# Designing a minibinder against a Pseudomonas UspA domain

The target, a UspA domain-containing protein from Pseudomonas, offers a site that mixes greasy side chains with charged groups and exposed backbone. A binder must cover the nonpolar surface without stranding polar atoms away from water. Ours has 84 residues and three helices. All structures and binding effects here are computed, not measured, and may be mistaken.

Target sequence: MTAVQRVLLPDTNQSPAHVTKGIQIANDLCKASGLTEVIFLIPTKDSLTSGSLHQALGETILSAMMKGQPVKLPCGAQMRCETKRTLKWVSTPSVLIAVFAGQSMMDKIDSLQNLAAVVAVPWTPDAIESWVKTWSPQVLGQPTKLGKAAKAALHPS

Starting binder: SPGVVEITLPMLLYFFLKELLELYKARDQIFSADELREYRREGRALAREARTPENKRLVRQGFGVLRRAARHRRRMLRRAARAQ

Structure prediction before any mutation:
Amino acid sequence: MTAVQRVLLPDTNQSPAHVTKGIQIANDLCKASGLTEVIFLIPTKDSLTSGSLHQALGETILSAMMKGQPVKLPCGAQMRCETKRTLKWVSTPSVLIAVFAGQSMMDKIDSLQNLAAVVAVPWTPDAIESWVKTWSPQVLGQPTKLGKAAKAALHPS
Amino acid sequence: SPGVVEITLPMLLYFFLKELLELYKARDQIFSADELREYRREGRALAREARTPENKRLVRQGFGVLRRAARHRRRMLRRAARAQ
Repeated sequence: MTAVQRVLLPDTNQSPAHVTKGIQIANDLCKASGLTEVIFLIPTKDSLTSGSLHQALGETILSAMMKGQPVKLPCGAQMRCETKRTLKWVSTPSVLIAVFAGQSMMDKIDSLQNLAAVVAVPWTPDAIESWVKTWSPQVLGQPTKLGKAAKAALHPS
Repeated sequence: SPGVVEITLPMLLYFFLKELLELYKARDQIFSADELREYRREGRALAREARTPENKRLVRQGFGVLRRAARHRRRMLRRAARAQ
């Protein structure tokens, strides 16, 4: 039995950088484990029209996803776009990137078989609290912040 | 060829760094010294492997972002120090 590796990118506010980091992590996991399939899971196809995904991926990648074309990752794995409605089952060991994730998406993901890893990129830090409590995922992508005193000095009132 | 769209490592690094710098600026955050060191290391490894003019250009643009990130970090630390 192979345990599912679970990763959280928590400081997102729908940040384009965290989507790009999610793809990078999925690529690294596929390279490390010899996996050939990545699922880019979004709530609905309308998510592909968001400005944040355009900023993260550019027009060429998004156009391919809208047309249902696979995207080849640097390691050679193929990334396909699915929605919560279109993803029925996973037949090949895969890494899944949960983009704009909310709790209902994570519940669906938890019902799937053959996931080697899940990379969660939630809508907001609180959107998937129950999933985080349940699984205690590895947290990545937290930025360095200026301390409270330093931040106050930059923006005096 | 038609029907195959690729993401490359230089593309991932450039887009990631570009968008991360904008996020940090918007949130009054900075790259740490360790982050800059790590991303420069990644950029140098990609520079050694980049073979096409397009990939070489993307690596250069990534280093450009890292220079801007370092300037942003220096500016913010100087402002914090002056307010002490």

## Round 1: position 30

The mutation I30→L alters a binder loop residue that rests against target L146. Predicted affinity decreases sharply, and no reliable bound arrangement emerges. Leucine only moves a branch along the side chain, so the original contact does little to explain so large an effect.

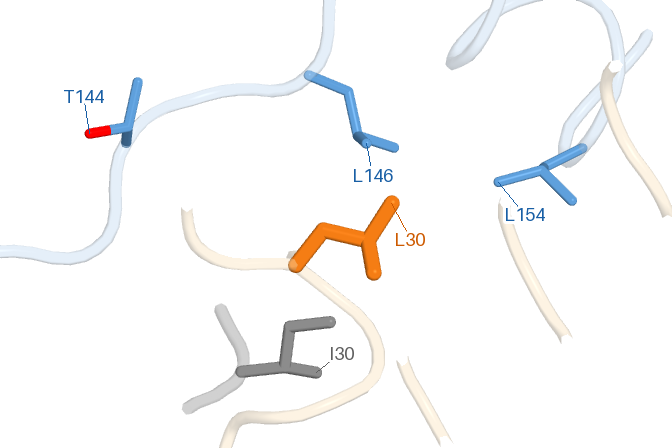
I30→L near target T144, L146 and L154, with the old side chain gray, the new one orange and target residues blue. Here and below, any dashes link polar atoms that lie close in one sampled model; the text goes by what most predictions agree on, which may be fewer bonds.

## Round 2: position 15

In the binder's first helix, F15→R replaces a ring that only grazes target T20, Q55 and A56. Predicted binding is improved. The arginine hydrogen-bonds to the backbone of target Q55 and lies against L57, probably because it combines a long nonpolar stem with a hydrogen-donating tip. This design becomes the running best.

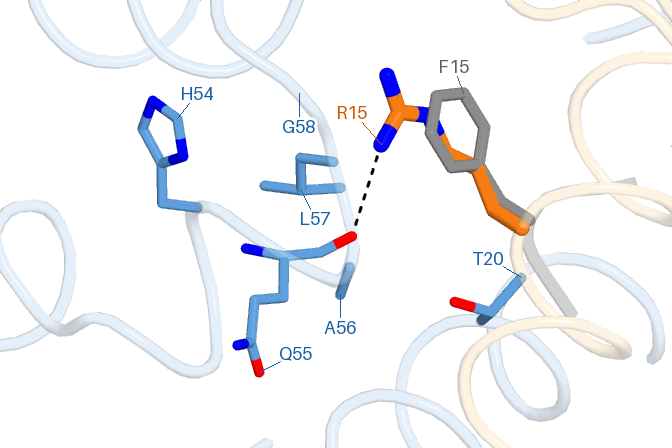
F15→R beside target T20, Q55 and L57.

## Round 3: position 16

Next door, F16→Y adds a hydroxyl to a ring that sits on target A17, T20 and K21. The mutation is expected to hurt badly. The binder shifts, Y16 finds no lasting partner, and binder L9 and L12 lose target P74 and I23, respectively, despite gains elsewhere. In this sequence, the hydroxyl may favor a different seating. F16 stays.

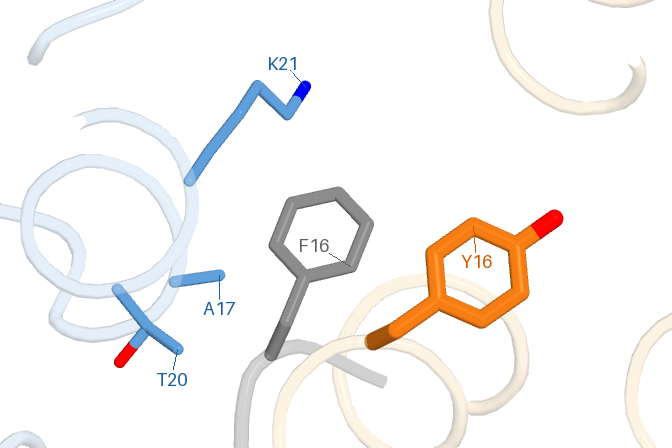
F16→Y with target A17, T20 and K21.

## Round 4: positions 15, 24 and 27

R15→D, Y24→M and R27→A all alter the first helix. Binder R15 bonds to target Q55, Y24 contacts P143 and the backbone of T144, and R27 makes a salt bridge and a backbone hydrogen bond with D11. Predicted binding is greatly reduced, with no dependable complex. Removing several polar links at once is a plausible cause, but no single mutation can be blamed.

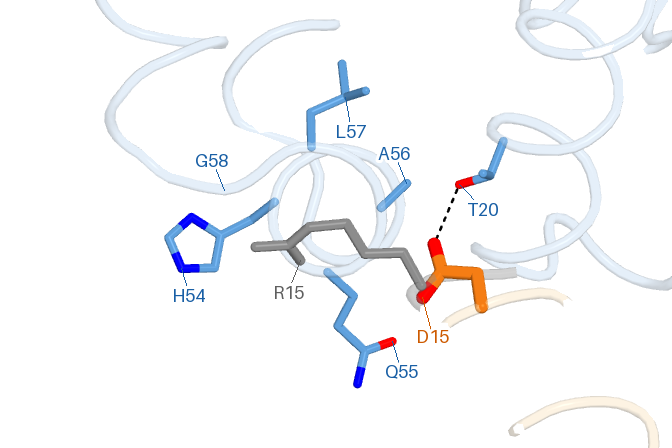
R15→D near target Q55, A56 and L57.

## Round 5: position 29

Q29→E puts a charge on a binder loop residue that brushes target P143 through L146. Predicted binding is essentially unchanged. The glutamate only skims target T144, suggesting that neither side chain contributes much here. The running best keeps Q29.

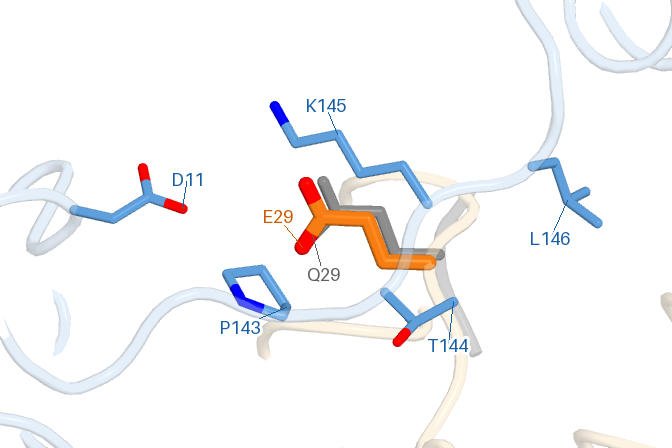
Q29→E alongside target P143 through L146.

## Round 6: position 19

E19→R reverses a charge in the first helix, where the glutamate lies against target P16 and A17. The variant is predicted to bind far worse. Arginine retains only A17, and as the binder moves, its F16 loses target T20 and its R27 loses the D11 salt bridge. A long cation may fit poorly against these small nonpolar residues.

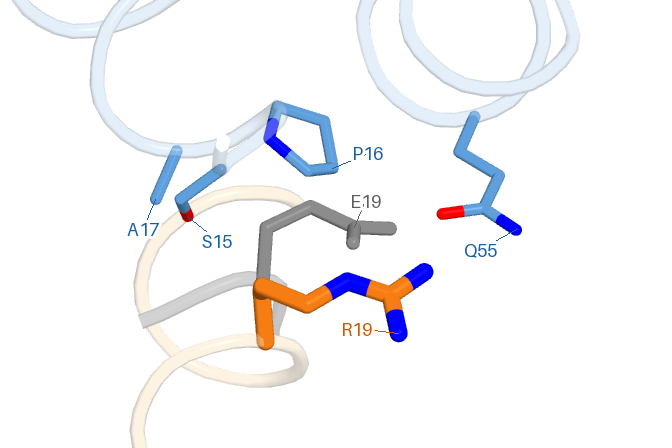
E19→R facing target P16, A17 and Q55.

## Round 7: position 7

I7→E changes the binder's N-terminal loop. The isoleucine nestles among target I61, V71 and L73, while its backbone hydrogen-bonds to that of K72. Predicted affinity decreases steeply, leaving no convincing placement. Burying a carboxylate among hydrocarbon groups would cost it its water without compensation, the likely problem.

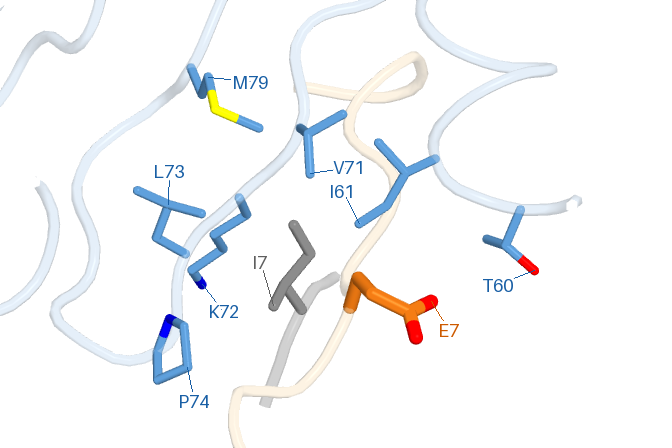
I7→E among target I61, V71, K72 and L73.

## Round 8: positions 4, 27 and 30

V4→N, R27→H and I30→N replace binder residues that touch target K72, D11 and L146, respectively. Predicted binding stays about level, and the running best stands. The binder shifts, neither asparagine holds a contact, H27 leans on target T144, and binder Y24 leaves P143. The D11 salt bridge thus appears dispensable, at least in this combination.

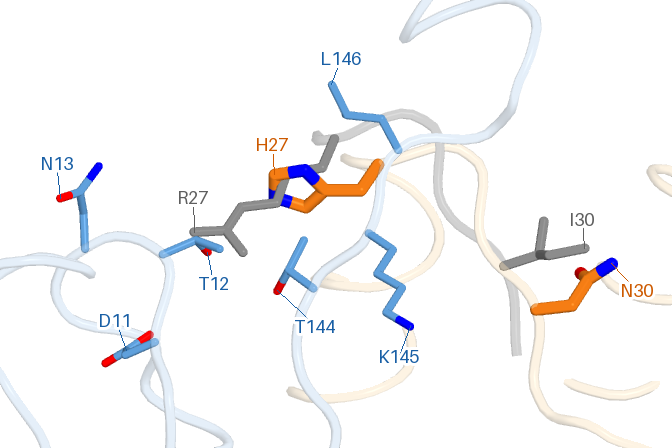
R27→H and I30→N near target D11, T144 and L146.

## Round 9: position 80

In the binder's third helix, A80→N replaces a methyl group that lightly touches target A150 and L154. This is predicted to impair binding severely. N80 makes no steady contact, and the binder resettles, gaining some contacts while its F16 and E19 lose others around target P16, A17 and T20. Asparagine is less suited to helices than alanine, which may contribute.

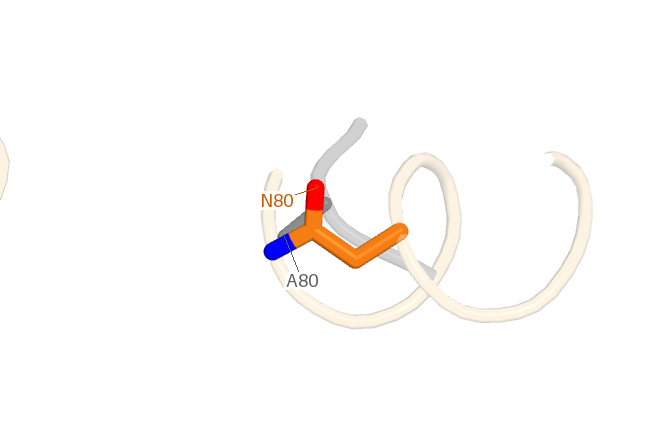
A80→N, with the old binder overlaid on the variant and no target residue near enough to draw.

## Round 10: position 79

R79→S shortens a neighboring binder residue that has no persistent target contact. Predicted binding is reduced dramatically, and the complex becomes uncertain. Contacts do not explain this, although serine might weaken the helix.

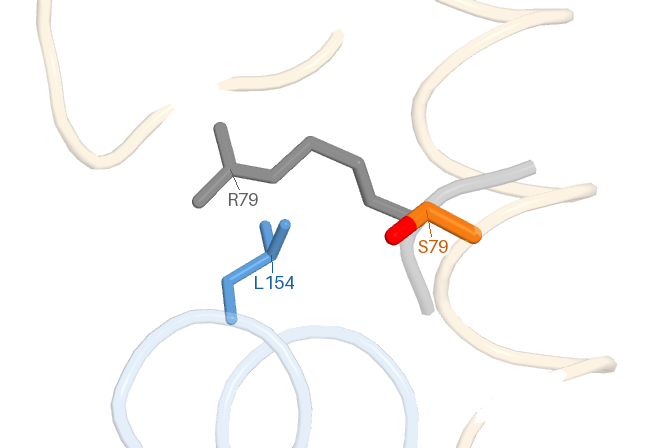
R79→S near target L154, with the variant overlaid on the earlier design.

## Round 11: positions 16, 29 and 72

F16→Y and Q29→E return, joined by H72→Y in the third helix. Binder F16 covers target A17, T20 and K21, Q29 brushes P143 through L146, and H72 has no regular partner. Together, the mutations are predicted to improve binding, and all three enter the running best.

Y16 keeps the phenylalanine's contacts, E29 reaches target G147 and K151, and Y72 stays off the target. Binder I30 and E35 also gain target A150 and T144, respectively. Alone, F16→Y was predicted to hurt and Q29→E to be neutral, so context evidently matters. H72→Y was not tested separately and cannot take the credit.

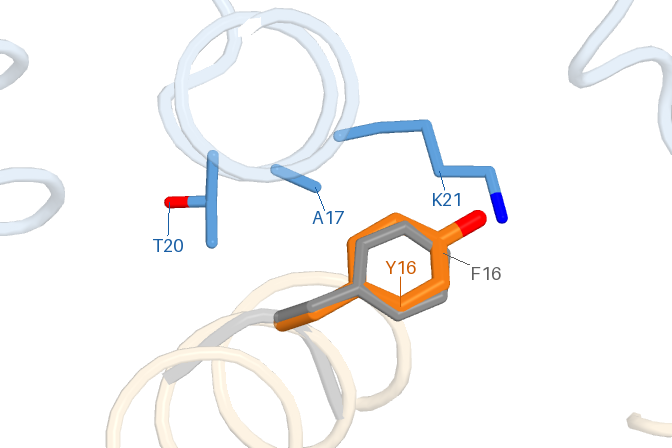
F16→Y against target A17, T20 and K21.

## Round 12: positions 6, 12 and 15

E6→Y, L12→T and R15→Y come together. Binder E6 lies along target K72, L12 touches I23, Q24 and P74, and R15 bonds to the Q55 backbone. The trio is expected to hurt considerably, and no trustworthy arrangement results. Lost nonpolar bulk at 12 or lost polar interactions at 6 and 15 could each be responsible.

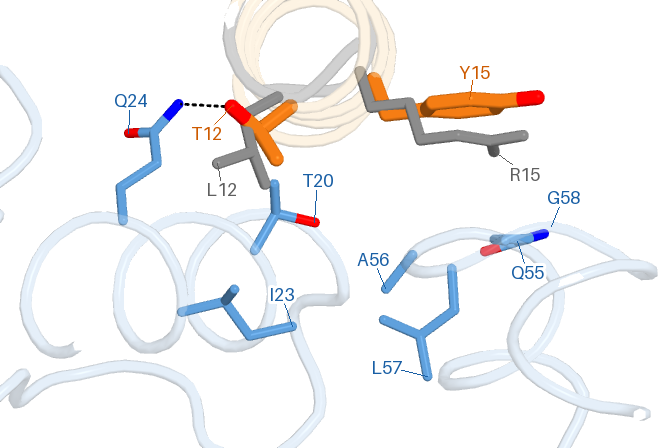
L12→T and R15→Y near target I23, Q24 and Q55.

## Round 13: position 7

I7→S puts a small polar group where the binder's isoleucine meets target I61 and V71, beside the backbone pairing with K72. Predicted binding is much reduced, with no well-defined complex. Since uncharged serine fares as glutamate did, the common cause is probably the loss of hydrophobic packing.

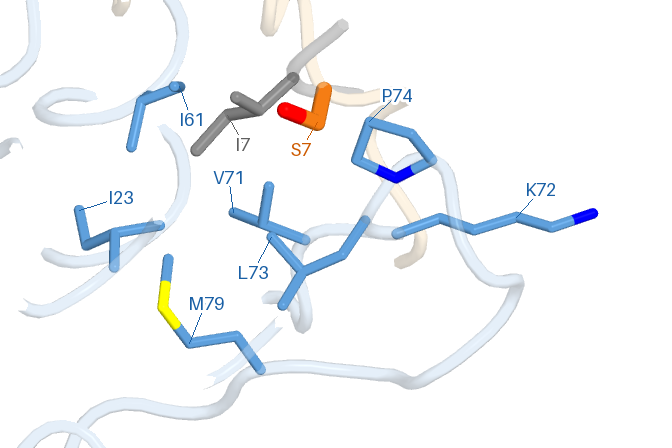
I7→S among target I61, V71 and L73.

## Round 14: position 6

E6→L removes the acid from a binder loop residue resting on target K72. Predicted affinity decreases greatly, and the binder has no clear placement. Attraction to the lysine may matter, though no salt bridge was seen. This also casts suspicion on E6→Y in round 12.

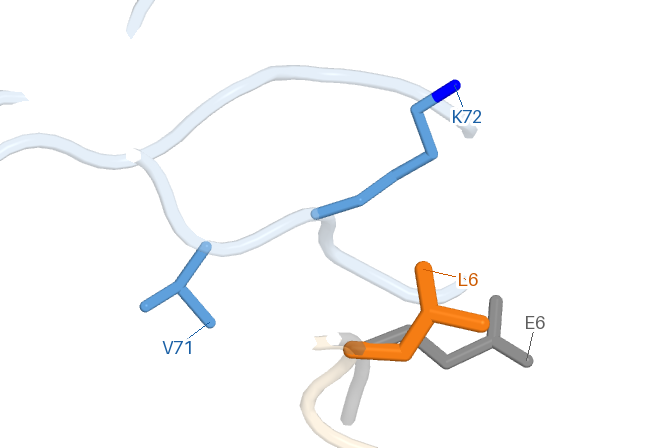
E6→L beside target V71 and K72.

## Round 15: position 23

L23→I moves a branch closer to the backbone in the first helix, where the leucine touches target S15. The variant is predicted to bind much worse. Isoleucine keeps S15, and binder E29 gains a salt bridge to target K145, but binder L12, I30 and E35 lose target P74, A150 and T144, respectively. The new branching may subtly disturb how the helix sits.

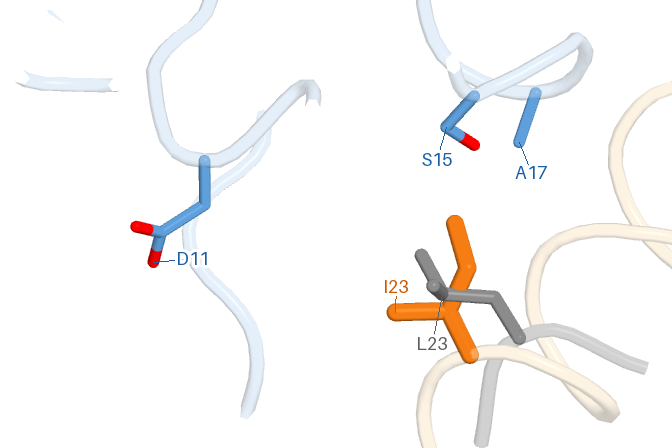
L23→I near target D11, S15 and A17.

## Round 16: position 19

E19→A trims the binder side chain lying on target P16 and A17 to a methyl group. Predicted affinity increases. Alanine keeps both contacts, although binder V5 loses target V71. Considering the arginine result too, this spot seems to prefer a small, neutral, helix-friendly residue to a long charged one. A19 joins the running best.

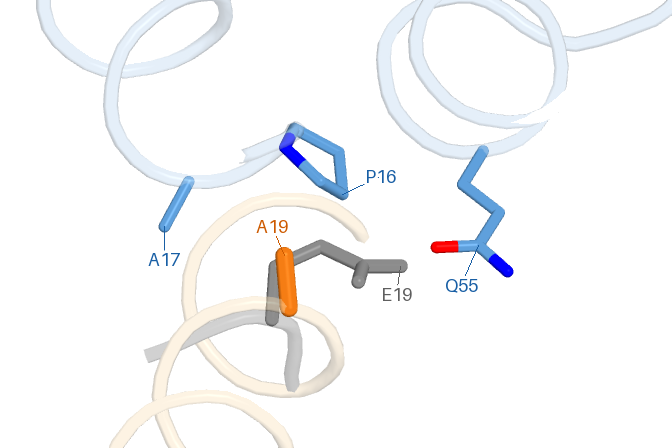
E19→A facing target P16, A17 and Q55.

## Round 17: position 83

Near the binder's C-terminus, A83→R lengthens a residue with no stable target contact. Predicted binding is effectively unchanged. The arginine just reaches target L154, while binder D28 loses its hydrogen bond to H155. The position seems peripheral, and A83 stays.

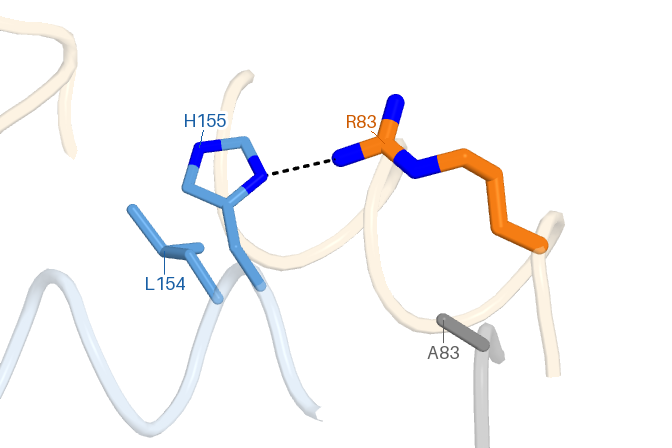
A83→R near target L154 and H155.

## The resulting design

The best design overall carries F15→R, F16→Y, E19→A, Q29→E and H72→Y. It is predicted to bind far better than the starting binder, with a confidently modelled interface.

Final binder: SPGVVEITLPMLLYRYLKALLELYKARDEIFSADELREYRREGRALAREARTPENKRLVRQGFGVLRRAARYRRRMLRRAARAQ

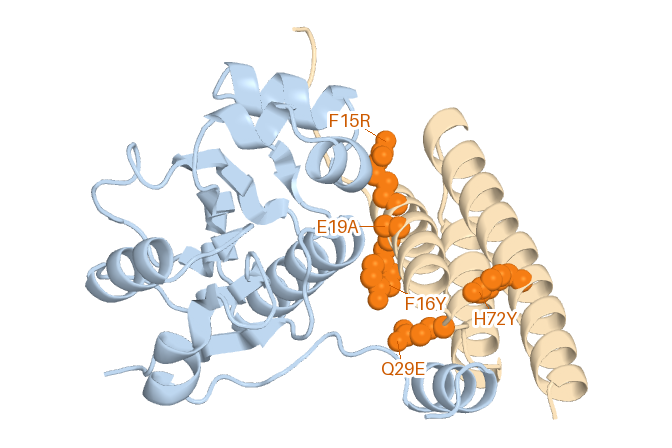
The final complex, with the target pale blue, the binder pale orange and the mutated side chains as orange spheres.

## What this target wants

The predictions favor a binder loop whose backbone pairs with target K72 at positions 5 and 7. Position 7 wants a hydrophobic side chain against target I61, V71 and L73, and position 6 does better with glutamate than leucine.

Along the first helix, they favor arginine at 15 for the target's Q55 backbone and alanine at 19 against P16 and A17. An aromatic ring at 16 covers target A17, T20 and K21, with tyrosine favored only alongside the mutations at 29 and 72. Binder L9 and L12 add nonpolar contact with target P74, while binder I30, M76 and A80 meet target A150 or L154. The salt bridge from binder R27 to target D11 persists but may be optional.

The predictions argue against polar residues at binder position 7, arginine at 19, serine at 79 and asparagine at 80. Even swapping leucine and isoleucine at 23 or 30 is expected to be costly, so chemical similarity is no guarantee of a safe mutation.